The target is a DUF982 domain-containing protein from Rhizobiaceae, and the sequence shown may be a single domain of it. The binding site is a mostly helical surface that mixes hydrophobic and charged side chains.

Target sequence: MRQTAHFRPVGLASMGLGHYAVINSVWDAARTLLHEWPVDDGEDYFEAVKSCLDAIIGDLPPDEVRASFIRAAHEAGISVIEAAD

Starting binder, a 71-residue minibinder: NSDEERLKIIKEEYEEVRPQLEFLIEQLRKGGDENLSEEAKEVKQKTYNLIEEYIVLLEEMEEEEEEEQQQ

Here is the predicted structure of the unmutated complex.
């Protein structure tokens, strides 16, 4: 089910337009990767895209999406905030 | 036509797209090919379309259940 695809939040700093984004679901990760990502040609990018697809339609656990999403952010040069302030 | 039949078709397309993504990732891991940009765009679009179709279908099924409960 779509509602069971949440994970521990990931903060993204400097996402286009200077906005801070918090991503805590596979759906939000997929939309961000497919619509708002600054670079769409990397290995880690497509690993994250695939993980979203696998988690949404297949059986991949949401934590795997979170891990791949963070790697894609690092690959794209996006600052990731995982810890408390 | 039925929501269940549409879901089955989506799952079949998923099994076609998944290996295309795996192949693209493998090619990128090996250092990439200058022509991968066009292939990557195509696979990205297929993935997006499939995810959107699935989301829309699930929302339609939920709305149908809500309408039936309200009748």

The site includes the target's Trp27, Leu34, Phe46, Leu53 and Ile57, with charged residues such as Asp40, Glu43, Lys50 and Asp54 nearby. The binder meets it with two helices: positions 11 to 29 lie in the first, and positions 39 to 67 in the second. All substitutions are made in the binder, on the running best, which is initially the starting design. Every structure and outcome here is a computed prediction, untested by experiment.

What happens with methionine in place of both Glu22 and Leu24, threonine in place of Tyr48 and leucine in place of Tyr54?

Result: The modelled interaction gets much weaker. Position 22 gives up its salt bridge to target Lys50, and the short Thr48 no longer reaches target His35, to which tyrosine was hydrogen-bonded. Met24 and Leu54 keep their predecessors' partners. The lost polar contacts may matter, but simultaneous substitutions cannot be judged separately.

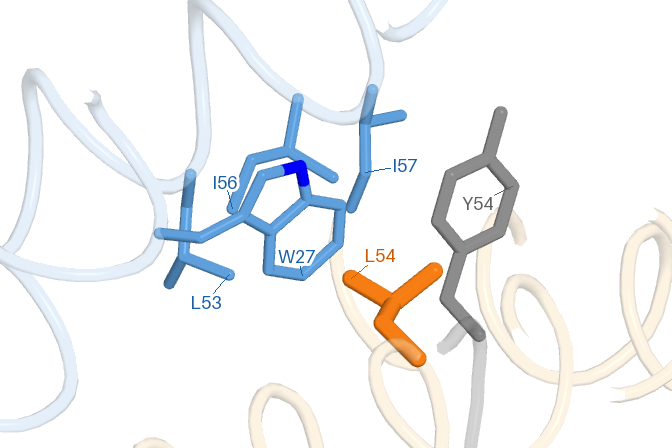
Leucine in place of Tyr54 near target Trp27, Ile56 and Ile57, with the old side chain gray, the new one orange and target residues blue. Each close-up shows one of several predicted models, with close polar atoms joined by dashes; a bond that most other predictions lack is treated as absent in the text.

How does the binder fare with tryptophan in place of Glu22, lysine in place of Arg29, glutamine in place of Leu50 and methionine in place of Ile51?

Result: It is predicted to bind far more weakly. The pose shifts, and salt bridges to target Lys50 and Glu43 disappear. Polar Gln50 loses leucine's hydrophobic contact with target Ile57, while Met51 trades target Ile56 for Ala30, Leu34 and Val49.

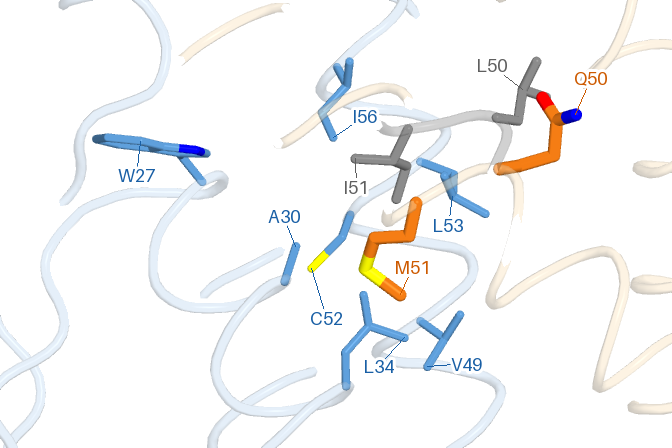
Methionine in place of Ile51 and glutamine in place of Leu50, with target Ala30, Leu34, Leu53 and Ile56.

What about alanine in place of Arg29, arginine in place of Lys44, and leucine in place of both Ile55 and Glu59?

Result: The calculation shows no clear preference, so the starting design stays. Ala29 drops the salt bridges to target Glu43 and Glu47. Arg44 exchanges the bridge to target Asp40 for hydrogen bonds with Tyr45 and the Leu34 backbone. Leu55 still touches target Trp27, and position 59 stays out of contact. Either those bridges are dispensable or the new bonds compensate.

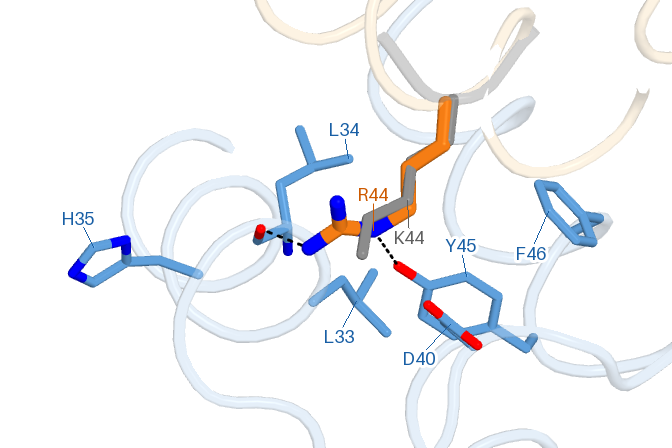
Arginine in place of Lys44, with target Leu34, Asp40, Tyr45 and Phe46.

What follows from tyrosine in place of Leu21, histidine in place of Tyr48, alanine in place of Tyr54 and leucine in place of Glu62?

Result: This variant is strongly disfavored by the calculation. Tyr21 gains a hydrogen bond to the backbone of target Phe46, but His48 loses target His35 and Leu62 cannot pair with target Arg2. Little Ala54 only grazes the surface where tyrosine covered target Ile56 and Ile57.

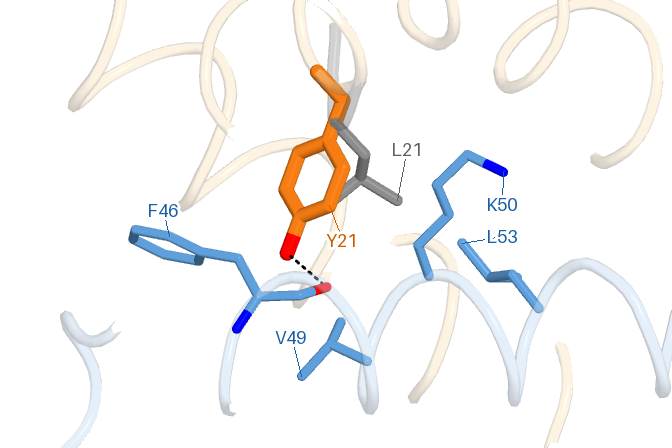
Tyrosine in place of Leu21, with target Phe46, Val49, Lys50 and Leu53.

What is the effect of lysine in place of Arg29, isoleucine in place of Ala40, tyrosine in place of Lys44 and asparagine in place of Tyr54?

Result: The set is expected to hurt. In a shifted pose, Ile40 still meets target Phe46, but uncharged Tyr44 forms no salt bridge with target Asp40, and Lys29 loses the one to target Glu43. Asn54 leaves the hydrophobic surface of target Ile56 and Ile57.

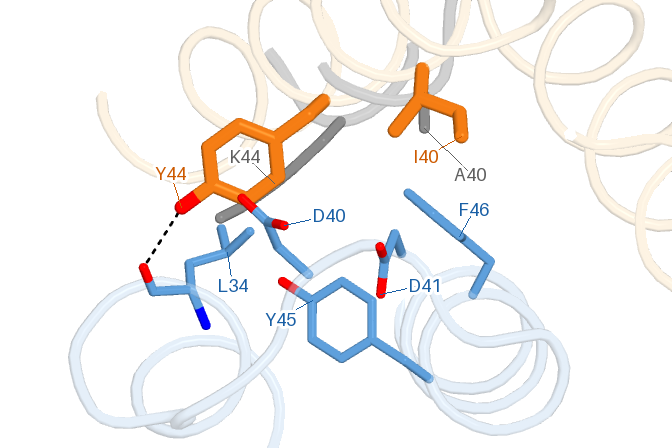
Tyrosine in place of Lys44 and isoleucine in place of Ala40, with target Leu34, Asp40, Tyr45 and Phe46.

How does the design respond to phenylalanine in place of both Tyr14 and Tyr48, arginine in place of Leu28 and isoleucine in place of Ala40?

Result: Predicted binding is about unchanged, and the substitutions are not kept. Without hydroxyls, the rings lose their hydrogen bonds to target Asp54 and His35, yet Phe14 still lies against target Leu53 and Ile57, and Phe48 against Leu34 and His35. Ile40 and Arg28 both reach target Asp41, the arginine through a salt bridge. Ring contact may count for more than the hydroxyls, though these gains could mask a loss.

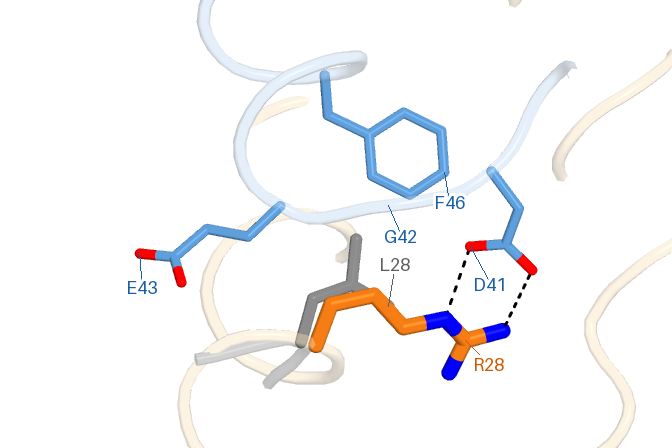
Arginine in place of Leu28, with target Asp41, Gly42, Glu43 and Phe46.

What comes of valine in place of Tyr14, methionine in place of Leu28, alanine in place of Tyr54 and proline in place of Glu62?

Result: The variant is expected to be a weaker binder. Val14 retains target Leu53 and Ile57 but loses Asp54 and Gly58, and Ala54 trades target Ile56 and Ile57 for Trp27. Met28 keeps leucine's contacts. Pro62 forfeits the bridge to target Arg2 and, lacking a backbone NH, may disturb the second helix.

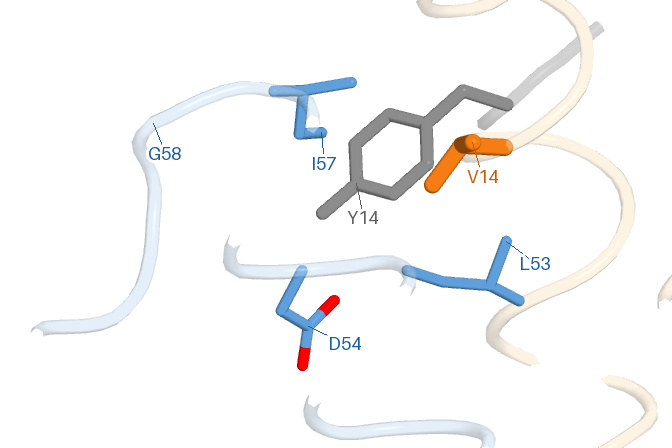
Valine in place of Tyr14, with target Leu53, Asp54, Ile57 and Gly58.

What happens with tyrosine in place of both Arg18 and Glu22, and valine in place of both Ile25 and Ala40?

Result: The calculation disfavors this heavily. No reliable binding arrangement emerges, so the new contacts cannot be read. Previously Arg18 skimmed target Lys50 and Asp54, Glu22 paired with Lys50, Ile25 spanned Phe46, Glu47 and Lys50, and Ala40 touched Phe46. Altering so much around target Phe46 and Lys50 may unseat the binder.

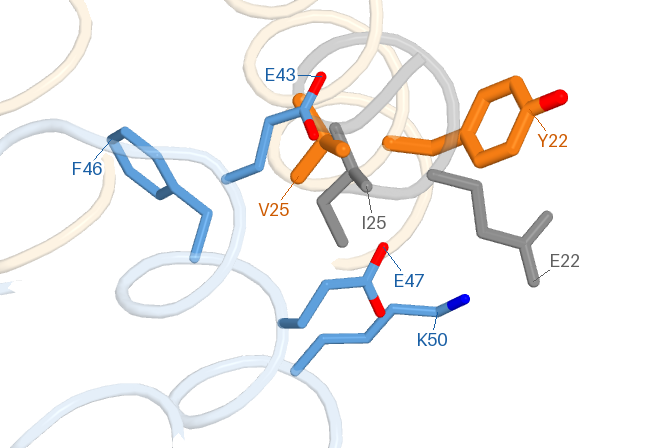
Valine in place of Ile25 and tyrosine in place of Glu22, with target Phe46, Glu47 and Lys50.

What about arginine in place of Tyr14, serine in place of Leu21, leucine in place of Tyr48 and aspartate in place of Glu59?

Result: Much weaker binding is predicted. Arg14 forms a salt bridge with target Asp54 but also brings positive charge near target Lys50. Ser21 offers target Phe46 little hydrophobic surface, and as the pose moves, Leu48 leaves target Leu34 and His35 for Val49. Asp59 pairs with target Arg2, showing that new salt bridges need not mean a better design.

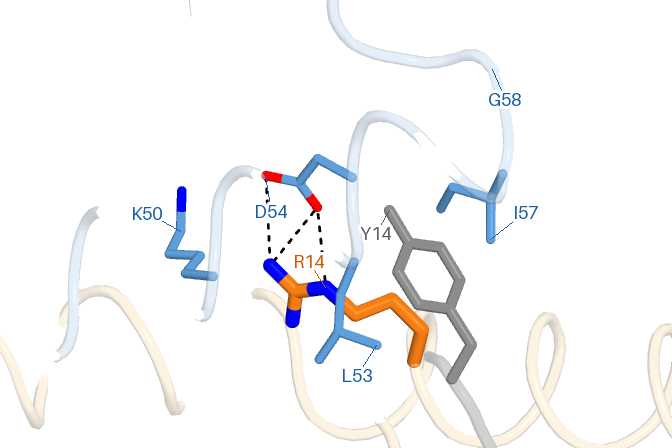
Arginine in place of Tyr14, with target Lys50, Leu53, Asp54 and Ile57.

How does the binder fare with glutamate in place of Leu21, valine in place of both Ile25 and Tyr54, and threonine in place of Leu50?

Result: The modelled interaction gets weaker. The binder settles differently, with Glu21 still against target Lys50 but close to Asp54, where repulsion is plausible. The shorter Val25 loses target Lys50, and Thr50 moves from target Ile57 to Leu53. Val54 keeps tyrosine's partners.

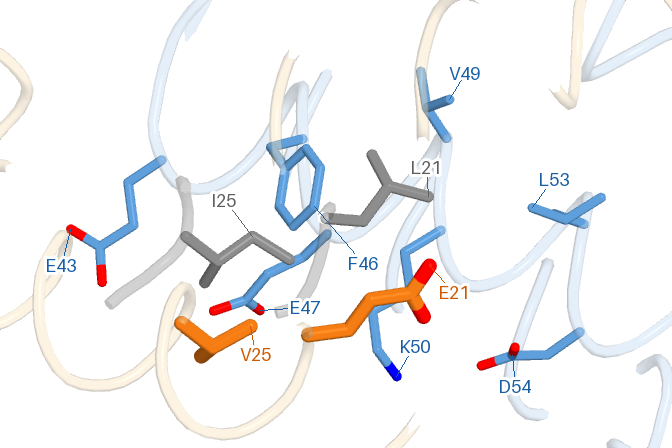
Valine in place of Ile25 and glutamate in place of Leu21, with target Phe46, Glu47, Lys50 and Asp54.

What follows from arginine in place of Lys11, alanine in place of Tyr14, lysine in place of Arg18 and aspartate in place of Glu62?

Result: These substitutions are expected to hurt. Arg11 moves from target Ile57 to bond with the Ile56 backbone, Lys18 pairs with target Asp54, and Asp62 preserves the bridge to target Arg2. Ala14, however, offers only a methyl group to target Leu53 and Ile57, and losing the ring may outweigh the polar gains.

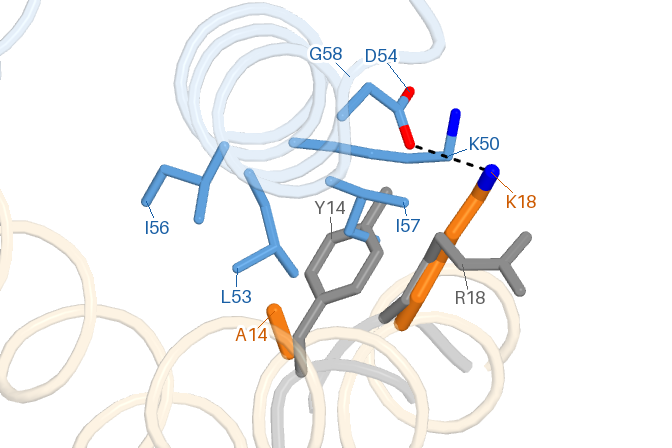
Alanine in place of Tyr14 and lysine in place of Arg18, with target Leu53, Asp54 and Ile57.

What is the effect of glutamine in place of Glu22, isoleucine in place of Leu24, arginine in place of Tyr48 and histidine in place of Tyr54?

Result: The variant is predicted to bind more tightly and becomes the running best, carrying all four substitutions forward. Arg48 keeps contact with target Leu34 and His35, but hydrogen-bonds to the Leu34 backbone instead of His35. Its long chain and terminal donors plausibly suit this spot. His54 moves from target Ile56 and Ile57 to Trp27, while binder Tyr14 picks up Ile56 and releases Asp54. Ile24 stays on target Phe46, and Gln22 touches target Lys50 without a salt bridge, so that bridge appears dispensable. No single substitution can be credited.

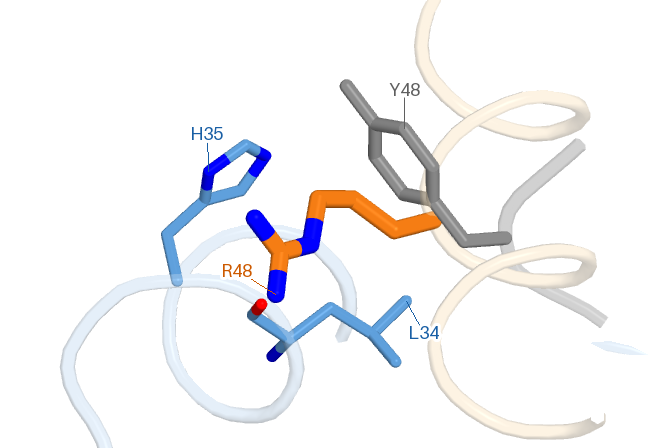
Arginine in place of Tyr48, with target Leu34 and His35.

How does the design respond to aspartate in place of Ile25, isoleucine in place of Leu28, and lysine in place of both Arg48 and Glu52?

Result: It is expected to be a far weaker binder. The pose changes, with Asp25 losing steady contact and Ile28 only brushing target Glu43. Lys48 leaves target Leu34 and His35 for Phe46 and the Asp40 backbone, and Lys52 loses glutamate's hydrogen bond to His35. A carboxylate at 25 probably suits neither the target's Phe46 ring nor its acidic Glu47.

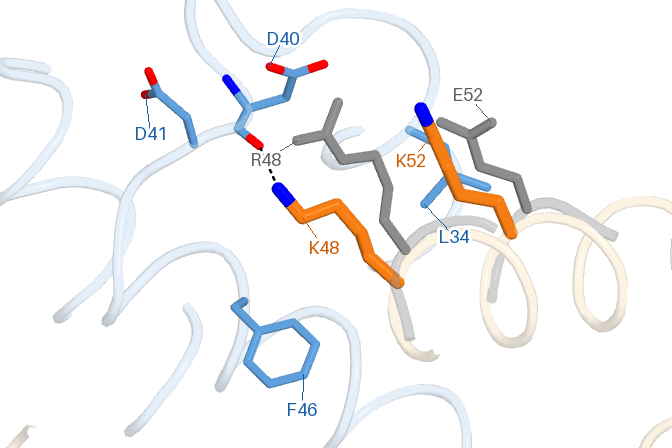
Lysine in place of Arg48 and Glu52, with target Leu34, Asp40 and Phe46, the old binder laid onto the new pose.

What comes of isoleucine in place of Leu28, tyrosine in place of Glu39, methionine in place of Ala40 and alanine in place of Glu67?

Result: This combination is favored by the calculation, and all four substitutions enter the running best. Met40 keeps alanine's contact with target Phe46 and extends to Asp41, perhaps filling spare room with its flexible chain. Ile28 meets target Gly42, Glu43 and Phe46 as leucine did. Positions 39 and 67 make no lasting contact before or after, so contacts cannot explain any part they play.

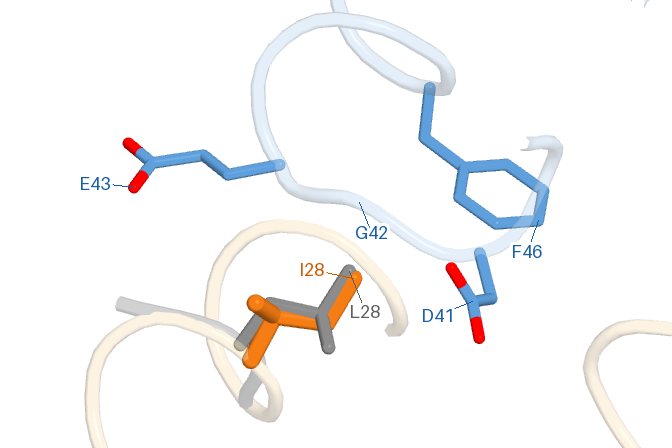
Isoleucine in place of Leu28, with target Gly42, Glu43 and Phe46.

What happens with tyrosine in place of both Val17 and Ile25, methionine in place of Ile24 and alanine in place of Lys44?

Result: Predicted binding weakens sharply. The complex is too uncertain to show new contacts. Val17 had touched target Leu53, and Ile24 and Ile25 target Phe46, so bulky tyrosines may crowd the first helix's binding face. Alanine also cannot replace lysine's bridge to target Asp40.

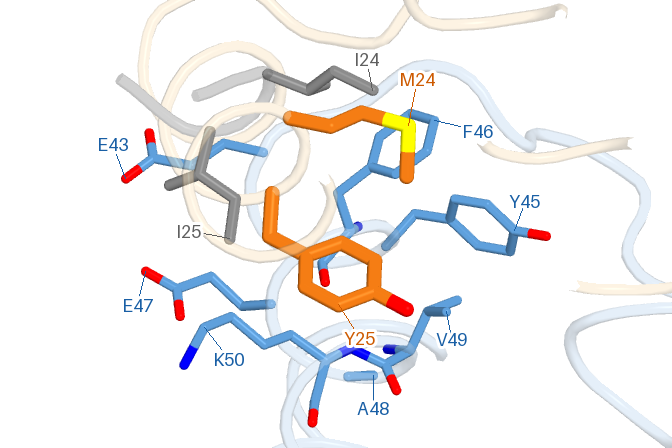
Tyrosine in place of Ile25 and methionine in place of Ile24, laid onto the earlier pose, with target Phe46, Glu47 and Lys50.

What about phenylalanine in place of both Met40 and Ile55, tyrosine in place of Ile51 and asparagine in place of Glu52?

Result: The calculation disfavors the variant. Phe40 loses target Asp41, and Tyr51 leaves target Leu53 for Trp27 and Arg31. Asn52 keeps the hydrogen bond to target His35 but not glutamate's salt bridge to Arg31. Phe55 scarcely meets target Trp27, where isoleucine rested against both it and Arg31. Rigid rings may fit these spaces less well.

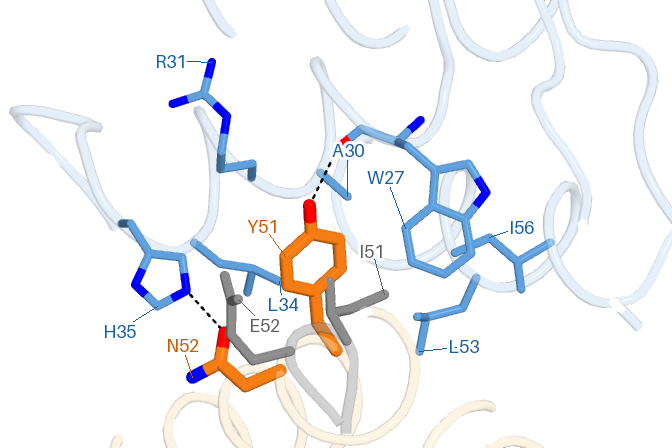
Tyrosine in place of Ile51 and asparagine in place of Glu52, with target Trp27, Arg31, His35 and Leu53.

What follows from tyrosine in place of Gln22, serine in place of Ile25, glycine in place of Ile28 and alanine in place of Glu52?

Result: The set is expected to hurt badly, and no dependable pose is found. Tyr22 adds bulk where glutamine met target Lys50. Serine and glycine remove hydrophobic side chains that covered target Phe46, and glycine may loosen the helix. Ala52 cannot offer glutamate's polar bonds to target Arg31 and His35.

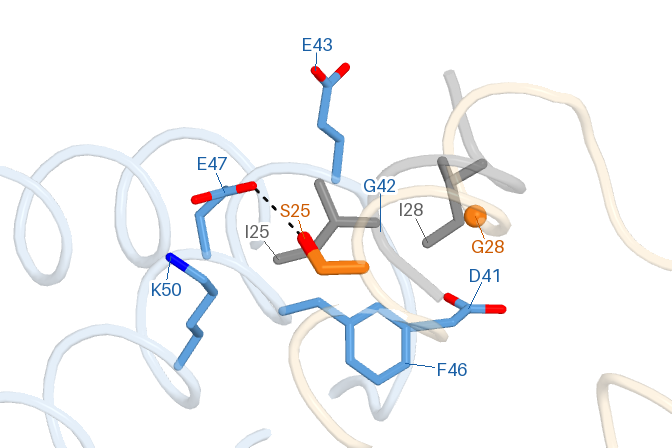
Serine in place of Ile25 and glycine in place of Ile28, with target Glu43, Phe46, Glu47 and Lys50.

How does the binder fare with tyrosine in place of Ile25, methionine in place of Ile28, glutamine in place of Arg29 and arginine in place of Ile55?

Result: The modelled interaction is greatly weakened. Met28 adds target Asp41, but Tyr25 leaves target Phe46 and Lys50, and Gln29 loses the bridges to target Glu43 and Glu47. Arg55 gives up target Trp27 and sits near Arg31, whose like charge probably repels it.

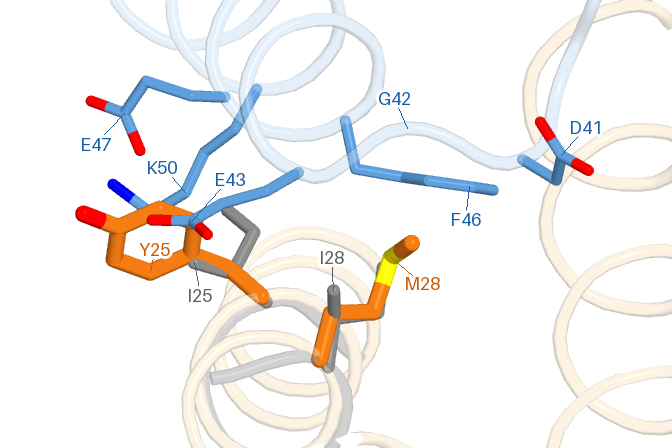
Methionine in place of Ile28 and tyrosine in place of Ile25, with target Asp41, Glu43, Phe46 and Glu47.

The overall best design carries Gln22, Ile24, Ile28, Tyr39, Met40, Arg48, His54 and Ala67. It is predicted to bind more tightly than the starting design, with a confidently modelled interface.

Final sequence: NSDEERLKIIKEEYEEVRPQLQFIIEQIRKGGDENLSEYMKEVKQKTRNLIEEHIVLLEEMEEEEEAEQQQ

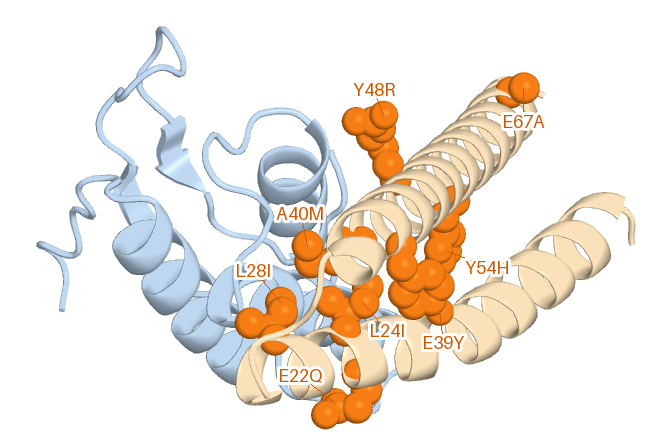
The final complex, with the target pale blue, the binder pale orange and side chains that differ from the start as orange spheres.

The predictions favor covering target Phe46 with aliphatic side chains: leucine at binder position 21, isoleucine at 24, 25 and 28, and methionine at 40. Every variant that replaces Leu21 or Ile25 fares worse, although each also carries other changes. They likewise favor an aromatic ring at 14 against target Leu53 and Ile57, isoleucine at 51 against Leu34 and Leu53, and a branched aliphatic residue at 55 beside Trp27, which His54 also meets.

Among polar contacts, the favored design places Arg48 at the backbone of target Leu34, Glu52 by target Arg31 and His35, Lys44 by target Asp40, and Arg18 by target Asp54 and Asp59. Salt bridges from binder positions 22 and 29 appear more negotiable. The calculations argue against shrinking the residue at 14, putting small, charged or bulky aromatic residues at 21 or 25, and placing like charges beside target Arg31, Glu47 or Asp54.